The target is a Rieske domain-containing protein from Bacilli. Its site is made mostly of loops and mixes charged and nonpolar side chains.

Target sequence: MTKIFATKKSKLIPRVGRLITVDGKNIAIFQTTSGSIHALADYCPLTEAPILEGIVSGDFLYEPMREYKISLVTGEIQEPDEGQVTVYPVELSGEDIYLEV

Starting antibody Fv: VH: EVQLVESGAEVKKPGSSVKVSCKASGDTYNILGISWVRQAPGQGLEWMGGIITVLGFTNYAQKFQGRVTITADESTSTAYMELSSLRSEDTAVYYCARGGFRGGEEIYFSFLFNVWGQGTTVTVSS VL: QSALTQPASVSGSLGQSVTISCTGSSSNIGYYGYVSWYQQHPGKAPNLMIYDTARRPGVSNRFSGSKSGNTASLTISGLQAEDEADYYCSSRTEDNTAVFGGGTKLTVL

Backbone model:
Amino acid sequence: MTKIFATKKSKLIPRVGRLITVDGKNIAIFQTTSGSIHALADYCPLTEAPILEGIVSGDFLYEPMREYKISLVTGEIQEPDEGQVTVYPVELSGEDIYLEV
Amino acid sequence: EVQLVESGAEVKKPGSSVKVSCKASGDTYNILGISWVRQAPGQGLEWMGGIITVLGFTNYAQKFQGRVTITADESTSTAYMELSSLRSEDTAVYYCARGGFRGGEEIYFSFLFNVWGQGTTVTVSS
Amino acid sequence: QSALTQPASVSGSLGQSVTISCTGSSSNIGYYGYVSWYQQHPGKAPNLMIYDTARRPGVSNRFSGSKSGNTASLTISGLQAEDEADYYCSSRTEDNTAVFGGGTKLTVL
């Protein structure tokens, strides 16, 4: 398990996804209006396409093609649909955001 | 499911203004990015502009800069497009469409329009 | 004058394949690399079919998208009567605006 610097908190805008690439993996980072920070693989198995430009509402992300509802906390695609998006643990140290990849 | 429902047809005189509404229904938390696209009779699709509602961030096509104003009211889940100084060439169907957006060095619109309104016919005649 | 060029019309017989091209420039397709395809039946709003090369879930696998350089292509195989529609490509510009192609009317013979 490797802890890697991703970005600064000041670079995040609530509800607006930010892309980073770590070890060749595209990871979408989201901040909710409550201030929680989540990192997910930028890929939805149901669409086979990125999720970065999806709509954040509460602790959920609605992906760009069909608005499949994805939990930002667990990566689970919500019923009636099925699937999983990889979630990466996030650590905030001051203004620095680290991911466990 | 999310639906976008637009206001009814309008008949306008040259020189006047029109304001079309676009109300999101279903999961109302999903109105964050709305674009307006028009289509004149027998013609293609033309993007006019869009808004990222949570940010109040707007951008307009150069052709419409100065004549179009796009706004939103999150409390009613409704976006608006107002086009002023109407001419006969503005006769068209006006669609609202939902897309997302992303961060980076700047805020970028997603022009992936996954949900569309039914269209509002605006006729400009004297 | 669209910044994305499509043929005005294409036609094909039932069961055949057609390809619709969408040619842009380094300031749109070549810069951002993403092209979307929309189908529009008469009197209806456009419907998203393809984002870049990924089909929107629920869209028939007879529809496929590809891209090379500044040109994207939509291929429709096994043509059916209901495929008769207008088809539009779309891309983002470097000015953070959208552009649509001029549209292609597909006639199924």
């Amino acid at each position: 398990m490797t802890k890697i610097f991703a970005t600064k908190k000041s670079k995040l805008i609530p509800r607006v996804g930010r892309l980073i690439t770590v070890d060749g993996k595209n990871i979408a980072i989201f901040q909710t209006t409550s201030g929680s920070i989540h990192a997910l693989a930028d890929y939805c198995p149901l669409t086979e396409a990125p999720i970065l430009e999806g709509i954040v509402s509460g602790d959920f992300l609605y992906e760009p093609m069909r608005e499949y509802k994805i939990s930002l906390v667990t990566g689970e695609i919500q019923e009636p649909d099925e699937g999983q998006v990889t979630v990466y643990p996030v650590e905030l140290s001051g203004e620095d955001i680290y991911l466990e990849v | 499911e999310v639906q976008l429902v637009e206001s009814g047809a309008e008949v306008k005189k040259p020189g006047s203004s029109v304001k079309v509404s676009c109300k999101a229904s279903g999961d109302t938390y999903n109105i964050l990015g709305i674009s307006w696209v028009r289509q004149a009779p027998g013609q293609g699709l033309e993007w006019m502009g869009g808004i990222i509602t949570v940010l109040g961030f707007t951008n307009y096509a150069q052709k419409f800069q100065g004549r179009v104003t796009i706004t939103a009211d999150e409390s009613t889940s409704t976006a608006y497009m107002e086009l002023s100084s109407l001419r006969s060439e503005d006769t068209a169907v006006y669609y609202c469409a939902r897309g997302g957006f992303r961060g980076g060095e700047e805020i970028y619109f997603s022009f992936l329009f996954n949900v569309w309104g039914q269209g509002t016919t605006v006729t400009v005649s004297s | 004058q669209s910044a994305l060029t499509q043929p005005a019309s294409v036609s094909g017989s039932l069961g055949q394949s057609v390809t619709i091209s969408c040619t842009g420039s380094s300031s749109n397709i070549g810069y951002y690399g993403y092209v979307s395809w929309y189908q529009q039946h008469p009197g209806k709003a456009p419907n998203l079919m393809i984002y870049d090369t990924a089909r929107r879930p629920g869209v028939s696998n007879r529809f496929s998208g590809s891209k090379s350089g500044n040109t994207a292509s939509l291929t429709i195989s096994g043509l059916q009567a209901e495929d008769e529609a207008d088809y539009y490509c779309s891309s983002r510009t470097e000015d953070n605006t959208a552009v649509f192609g001029g549209g292609t009317k597909l006639t199924v013979l």

Every structure and outcome here is a computational prediction, and none comes from an assay. Numbering is sequential along each chain. Binder residues are marked VH or VL, and unmarked residues are the target's.

Initially, CDR-H3 reaches from Ile13 and Arg18 to Glu53 and Glu67, while CDR-L2 lies against Met65 and Arg66. Each step makes one or more swaps in the template, the best design so far, and is compared with it.

Step 1. What follows from changing VH glycine 103 to leucine in CDR-H3 and VL proline 57 to serine in CDR-L2?

Result: Computed binding holds about level, and the template stays. The pose shifts, and the backbone hydrogen bond of VH 103 moves from Gly17 to Leu19. VL Ser57 still touches Arg66 but gives up proline's contacts with Thr47 and Tyr68. Gains and losses may cancel.

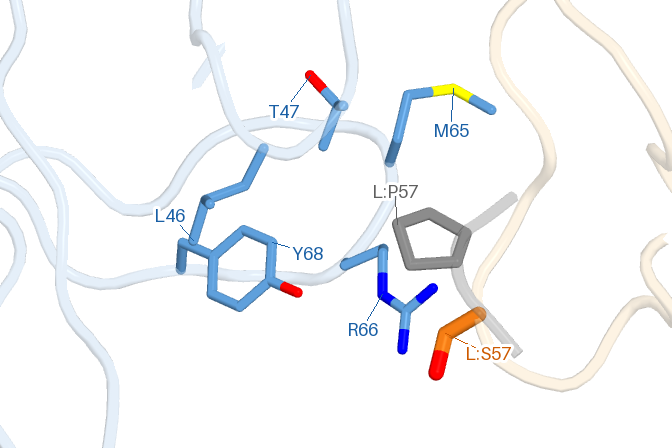
VL proline 57 to serine, with the old side chain gray, the new one orange, and target residues including Thr47, Arg66 and Tyr68 blue. The close-ups each come from a single predicted structure, whose polar contacts are dashed; the discussion ignores those that don't recur across predictions.

Step 2. How does VH phenylalanine 111 to isoleucine, in CDR-H3, fare?

Result: Computed binding goes up, and this becomes the template. Neither side chain touches the target steadily, so the effect is probably indirect. Nearby, VH Glu105 gains a salt bridge with Arg18, while VH Ile107 and VH Ser110 lose some packing.

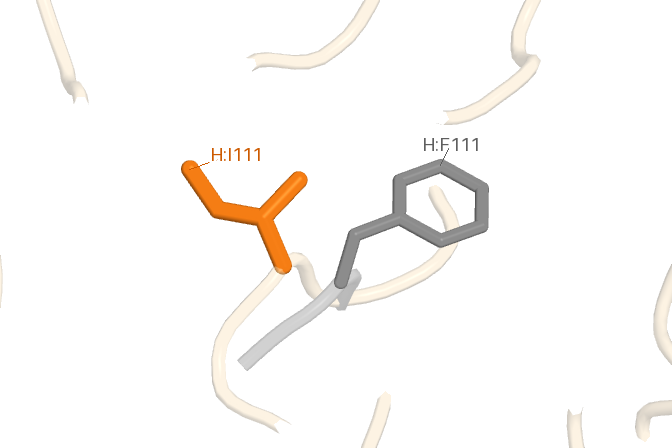
VH phenylalanine 111 to isoleucine, with no target residue near enough to draw.

Step 3. What about VH glycine 100 to lysine in CDR-H3, with VL arginine 55 to serine and VL proline 57 to serine in CDR-L2?

Result: Computed binding goes far down, and the swaps are dropped. In the template, VH Gly100 and VL Arg55 only graze the target, while VL Pro57 rests on Thr47, Arg66 and Tyr68. The variant cannot be placed reliably, so its contacts offer no explanation.

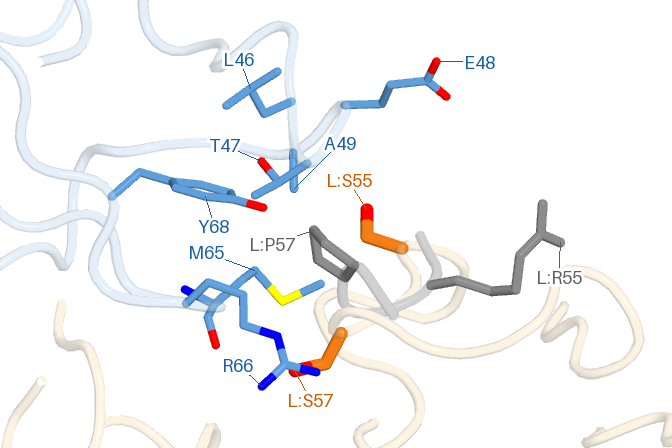
VL proline 57 to serine and VL arginine 55 to serine, overlaid on the template's pose near Thr47, Met65, Arg66 and Tyr68.

Step 4. What happens with VH arginine 98 to isoleucine and VH glycine 103 to leucine, both in CDR-H3, plus VL proline 57 to serine?

Result: Computed binding goes up, and all three enter the template. VH 98 loses its packing on Ile55 and its salt bridge with Glu67. In a shifted pose, VH Leu103 nestles against Ile13, Val16 and Arg18, plausibly burying nonpolar surface, and bonds backbone to backbone with Leu19. VL Ser57 does likewise with Met65. Two of these swaps were neutral together in step 1, but the template has since changed, so VH Ile98 cannot take sole credit.

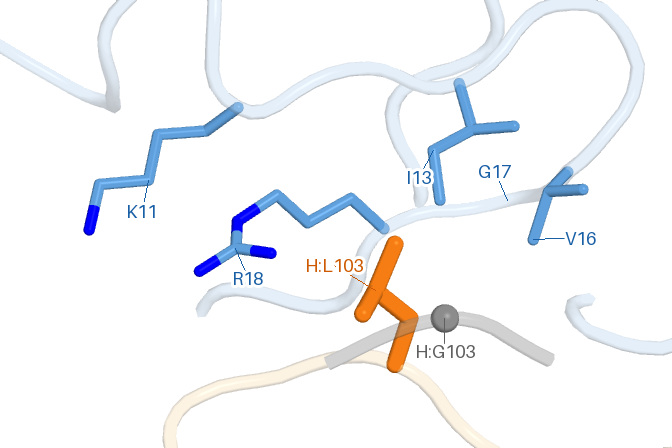
VH glycine 103 to leucine beside Ile13, Val16, Gly17 and Arg18.

Step 5. What comes of VH phenylalanine 57 to tyrosine in CDR-H2 and VH tyrosine 108 to serine in CDR-H3?

Result: The pair sends computed binding up and is carried forward. Neither position has a steady target contact before or after, and VH Tyr29 loses a backbone hydrogen bond to Arg15. The contacts do not explain the gain.

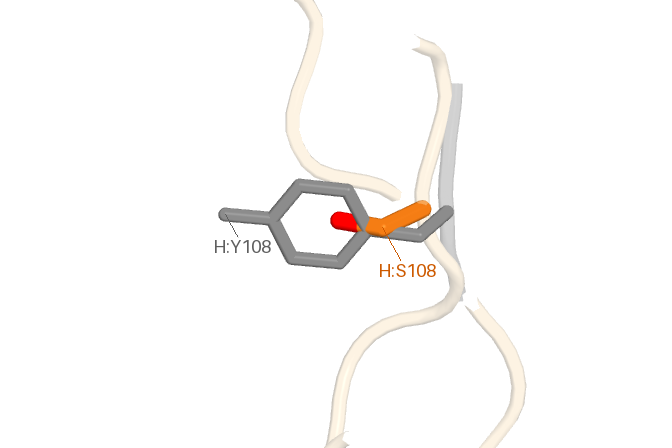
VH tyrosine 108 to serine, with no target residue within drawing range.

Step 6. What does VH leucine 112 to asparagine do in CDR-H3?

Result: Computed binding goes down sharply, so leucine stays. It lies against Glu53 and Pro64, whereas asparagine merely brushes Glu53. VH Leu103 also loses Ile13. A polar amide seems a poor substitute for hydrocarbon beside the proline ring.

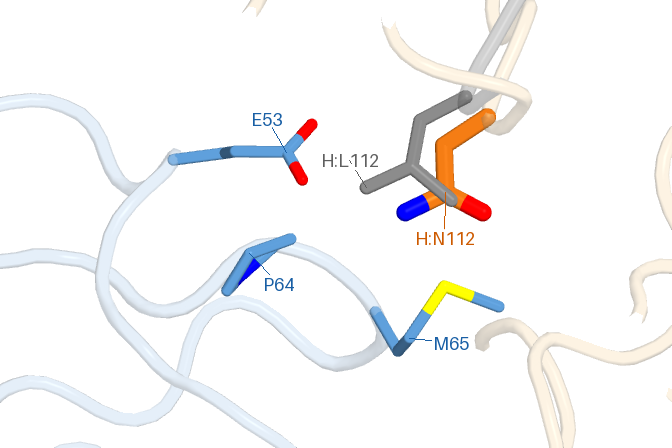
VH leucine 112 to asparagine near Glu53, Pro64 and Met65.

Step 7. How does VH tyrosine 29 to serine in CDR-H1 combine with VH leucine 103 to glycine and VH glycine 104 to lysine in CDR-H3?

Result: Computed binding goes far down, and the template stands. VH Ser29 holds Arg15 only through a backbone hydrogen bond, without the ring's packing. VH Gly103 loses leucine's packing and its bond to Leu19, and VH Lys104 trades a hydrogen bond to Arg18 for contact with Leu19. The salt bridge from VH Arg102 to Glu53 also breaks. Any of these could contribute.

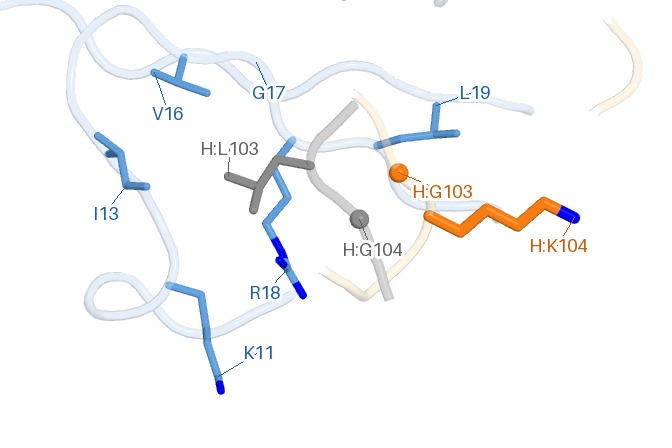
VH leucine 103 to glycine and VH glycine 104 to lysine near Ile13, Val16, Arg18 and Leu19.

Step 8. What is the effect of VH asparagine 30 to tyrosine in CDR-H1?

Result: Computed binding is essentially unchanged, and the swap is not kept. Both residues touch Ile55. Tyrosine gives up the hydrogen bond to Arg15 for packing and a hydrogen bond at the target's Ser57, apparently an even trade.

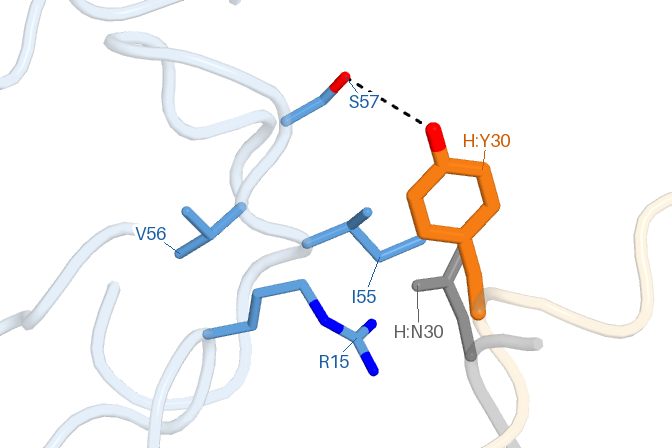
VH asparagine 30 to tyrosine near the target's Arg15, Ile55 and Ser57.

Step 9. What about VH phenylalanine 101 to aspartate in CDR-H3, with VL tyrosine 51 to tryptophan in the framework?

Result: Computed binding goes down steeply, and neither is kept. VL Trp51 covers Pro50 and Met65 as tyrosine does. VH Asp101, however, hardly reaches Val16, where the phenyl ring packs, and CDR-H1 loses contacts with Arg15 and Ile55. A charge beside nonpolar Val16 and acidic Glu53 is a plausible cause, though it is not tested alone.

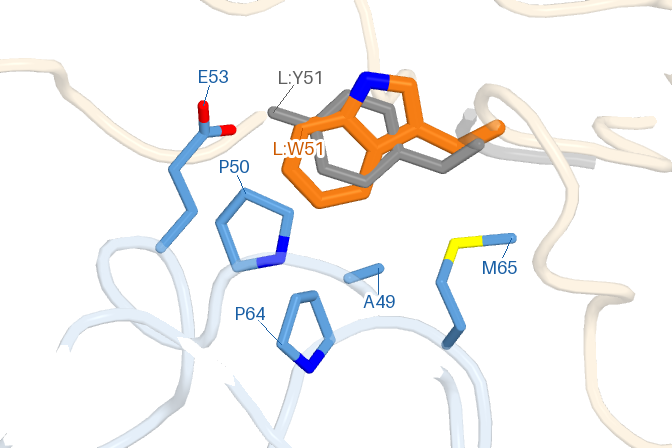
VL tyrosine 51 to tryptophan near Pro50, Pro64 and Met65.

Step 10. How does the design respond to VL arginine 56 to tyrosine in CDR-L2?

Result: Computed binding goes down, and arginine stays. Both side chains lean on Met65, so that contact does not explain the difference. The cost may lie nearby, where VL Leu48 loses Met65, VL Ala54 loses Thr47, and VL Arg55 gains a backbone hydrogen bond to Arg66 but nears its like charge.

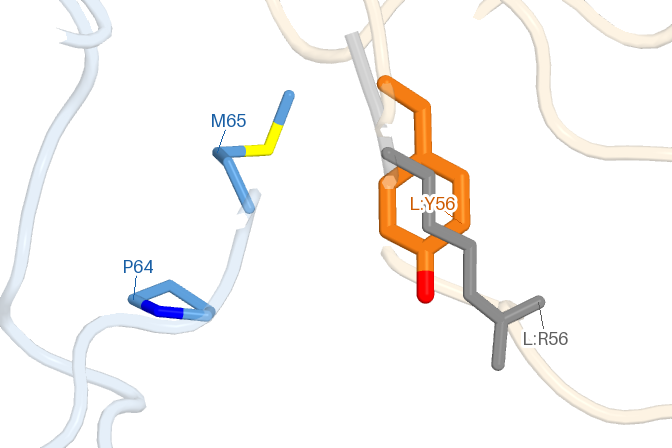
VL arginine 56 to tyrosine beside Pro64 and Met65.

Step 11. What follows from VH tyrosine 29 to phenylalanine, VH leucine 103 to glycine and VL serine 57 to proline?

Result: Computed binding goes far down, leaving the template as it is. No dependable pose emerges. The swaps remove a hydroxyl near Arg15, the side chain against Ile13 and Val16, and a backbone NH near Met65, but their effects cannot be separated.

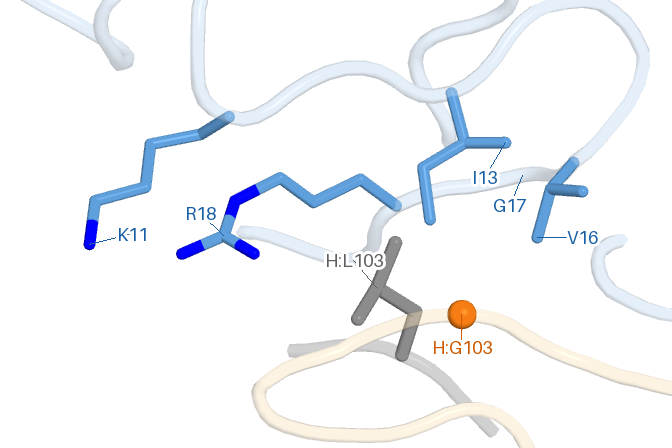
VH leucine 103 to glycine, with Ile13, Val16 and Arg18.

Step 12. What happens with VH asparagine 30 to aspartate, VH phenylalanine 101 to tryptophan and, in CDR-L2, VL threonine 53 to aspartate?

Result: Together they send computed binding far down and are discarded. VH Asp30 forms a salt bridge with Arg15 but leaves Ile55, and VH Trp101 reaches Ile13 as well as Val16. VL Asp53 loses threonine's hydrogen bond to the Glu48 backbone, and VH Tyr29 stops packing against Arg15. The losses appear to outweigh the new contacts.

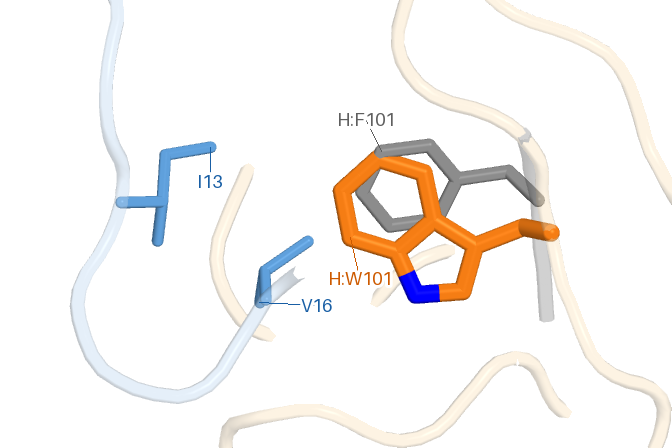
VH phenylalanine 101 to tryptophan beside Ile13 and Val16.

Step 13. How do VH tyrosine 29 to phenylalanine, VH leucine 103 to glycine and VH leucine 112 to glycine fare together?

Result: Computed binding goes down heavily, and the template stands. The pose is too uncertain to read. Both leucines pack against the target in the template, and losing VH Leu112 is costly in step 6, so lost nonpolar contact is a reasonable guess.

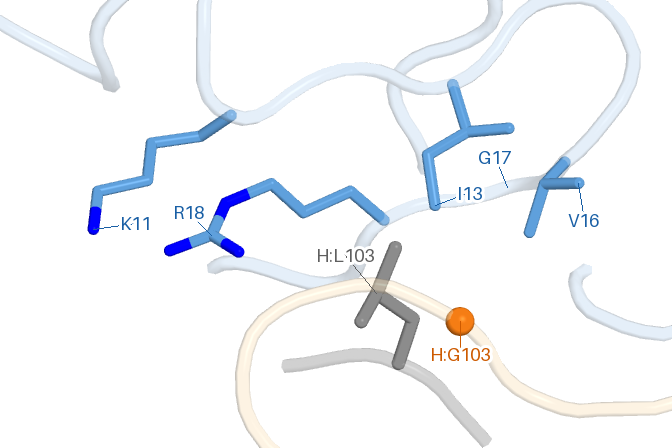
VH leucine 103 to glycine near Ile13, Val16, Gly17 and Arg18.

Step 14. What comes of VL arginine 55 to tryptophan with VL arginine 56 to aspartate?

Result: Computed binding goes far down, so both arginines remain. VL Trp55 gains packing and a backbone hydrogen bond at Arg66, but VL Asp56 only skims Met65. The short, charged aspartate may cover methionine poorly, although the tryptophan could share the blame.

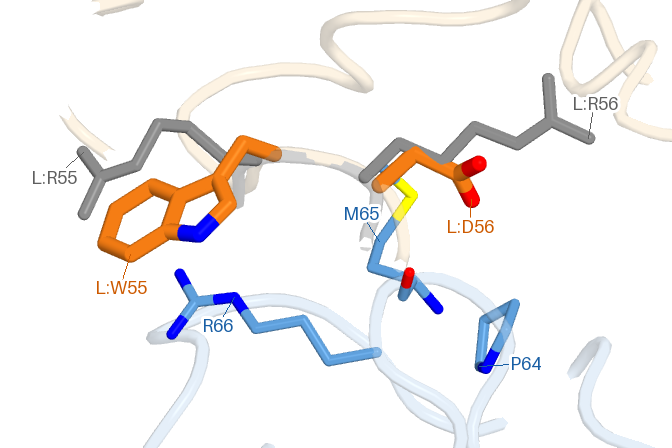
VL arginine 55 to tryptophan and VL arginine 56 to aspartate near Pro64, Met65 and Arg66.

Step 15. What does VH leucine 103 to aspartate do?

Result: Computed binding stays about the same, and the template keeps leucine. Aspartate gives up Ile13 and Val16, but retains the packing on Arg18 and the backbone bond with Leu19. It adds a salt bridge to Arg18, while VH Phe101 picks up Ile13. These gains seem to offset the lost nonpolar contact.

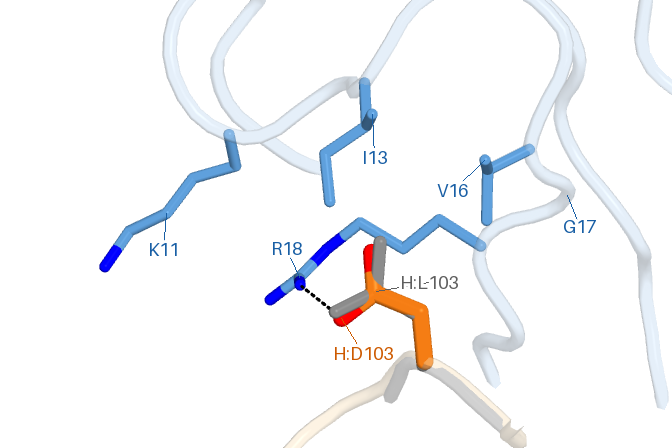
VH leucine 103 to aspartate beside Ile13, Val16 and Arg18.

Step 16. What about VH phenylalanine 101 to lysine and VH arginine 102 to isoleucine, neighbours in CDR-H3?

Result: Computed binding goes down sharply, and the swaps are dropped. In the template, VH Phe101 rests on Val16, while VH Arg102 lies along Leu52 and forms salt bridges with Asp42 and Glu53. Neither replacement keeps a steady contact, and the pose shifts. Both seem mismatched, with a charge offered to a nonpolar spot and a hydrocarbon to an acidic one.

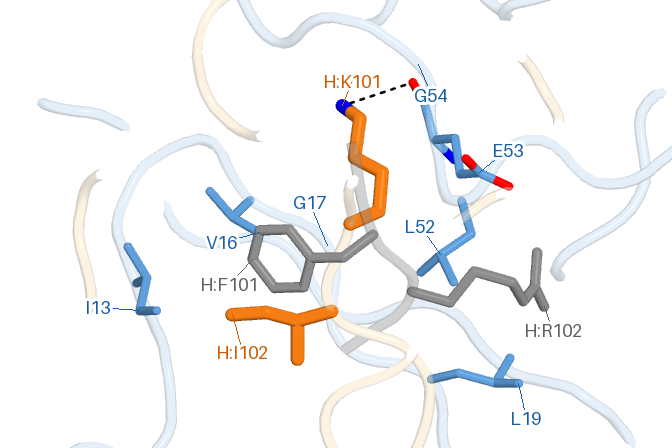
VH phenylalanine 101 to lysine and VH arginine 102 to isoleucine near Val16, Leu52 and Glu53.

Step 17. What is the effect of VH arginine 102 to lysine, VH leucine 103 to glycine and VL serine 57 to proline?

Result: Computed binding goes far down, and none is kept. In a shifted pose, VH Lys102 touches Leu52 but makes neither salt bridge, despite its charge. VH Gly103 scarcely meets Val16 and loses the Leu19 bond. VL Pro57 regains its starting contacts, suggesting a slide toward the original arrangement, so lysine cannot be judged alone.

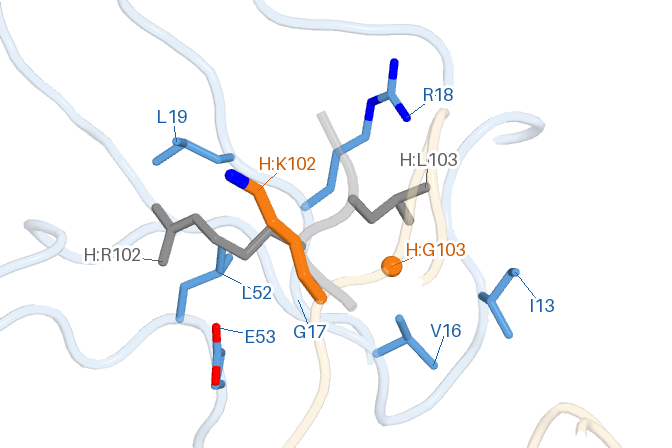
VH arginine 102 to lysine and VH leucine 103 to glycine near Val16, Leu19, Leu52 and Glu53.

The best design overall is the template from step 5, with computed binding far above the start. It carries VH Tyr57, VH Ile98, VH Leu103, VH Ser108, VH Ile111 and VL Ser57, and its interface is predicted with confidence.

Final sequence: VH: EVQLVESGAEVKKPGSSVKVSCKASGDTYNILGISWVRQAPGQGLEWMGGIITVLGYTNYAQKFQGRVTITADESTSTAYMELSSLRSEDTAVYYCAIGGFRLGEEISFSILFNVWGQGTTVTVSS VL: QSALTQPASVSGSLGQSVTISCTGSSSNIGYYGYVSWYQQHPGKAPNLMIYDTARRSGVSNRFSGSKSGNTASLTISGLQAEDEADYYCSSRTEDNTAVFGGGTKLTVL

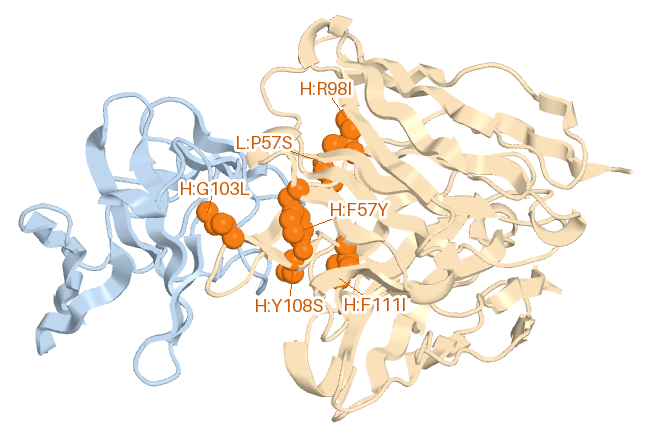
The whole final complex, with the target pale blue, the binder pale orange, and side chains that differ from the start as orange spheres.

Against this target, the predictions favor a CDR-H3 that combines nonpolar packing with matched charges. The clearest case is leucine at VH 112, against Pro64. Combined swaps also point to an aromatic ring at VH 101 on Val16 and arginine at VH 102 facing Asp42 and Glu53. VH 103 accepts leucine or aspartate, both of which lie against Arg18 and bond through the backbone to Leu19.

Around that core, the favored design holds Arg15 with VH Tyr29, while VH 30 tolerates asparagine or tyrosine. It surrounds Met65 with VL Leu48, VL Tyr51, VL Ala54, VL Arg56 and the backbone of VL Ser57. Positions without steady contact matter too, as isoleucine at VH 111 shows.

The predictions disfavor asparagine at VH 112 and tyrosine at VL 56. Less certainly, because these come only in combinations, they argue against a charge at VH 101, replacing VH Arg102, returning VH 103 to glycine, and aspartate at VL 53 or VL 56.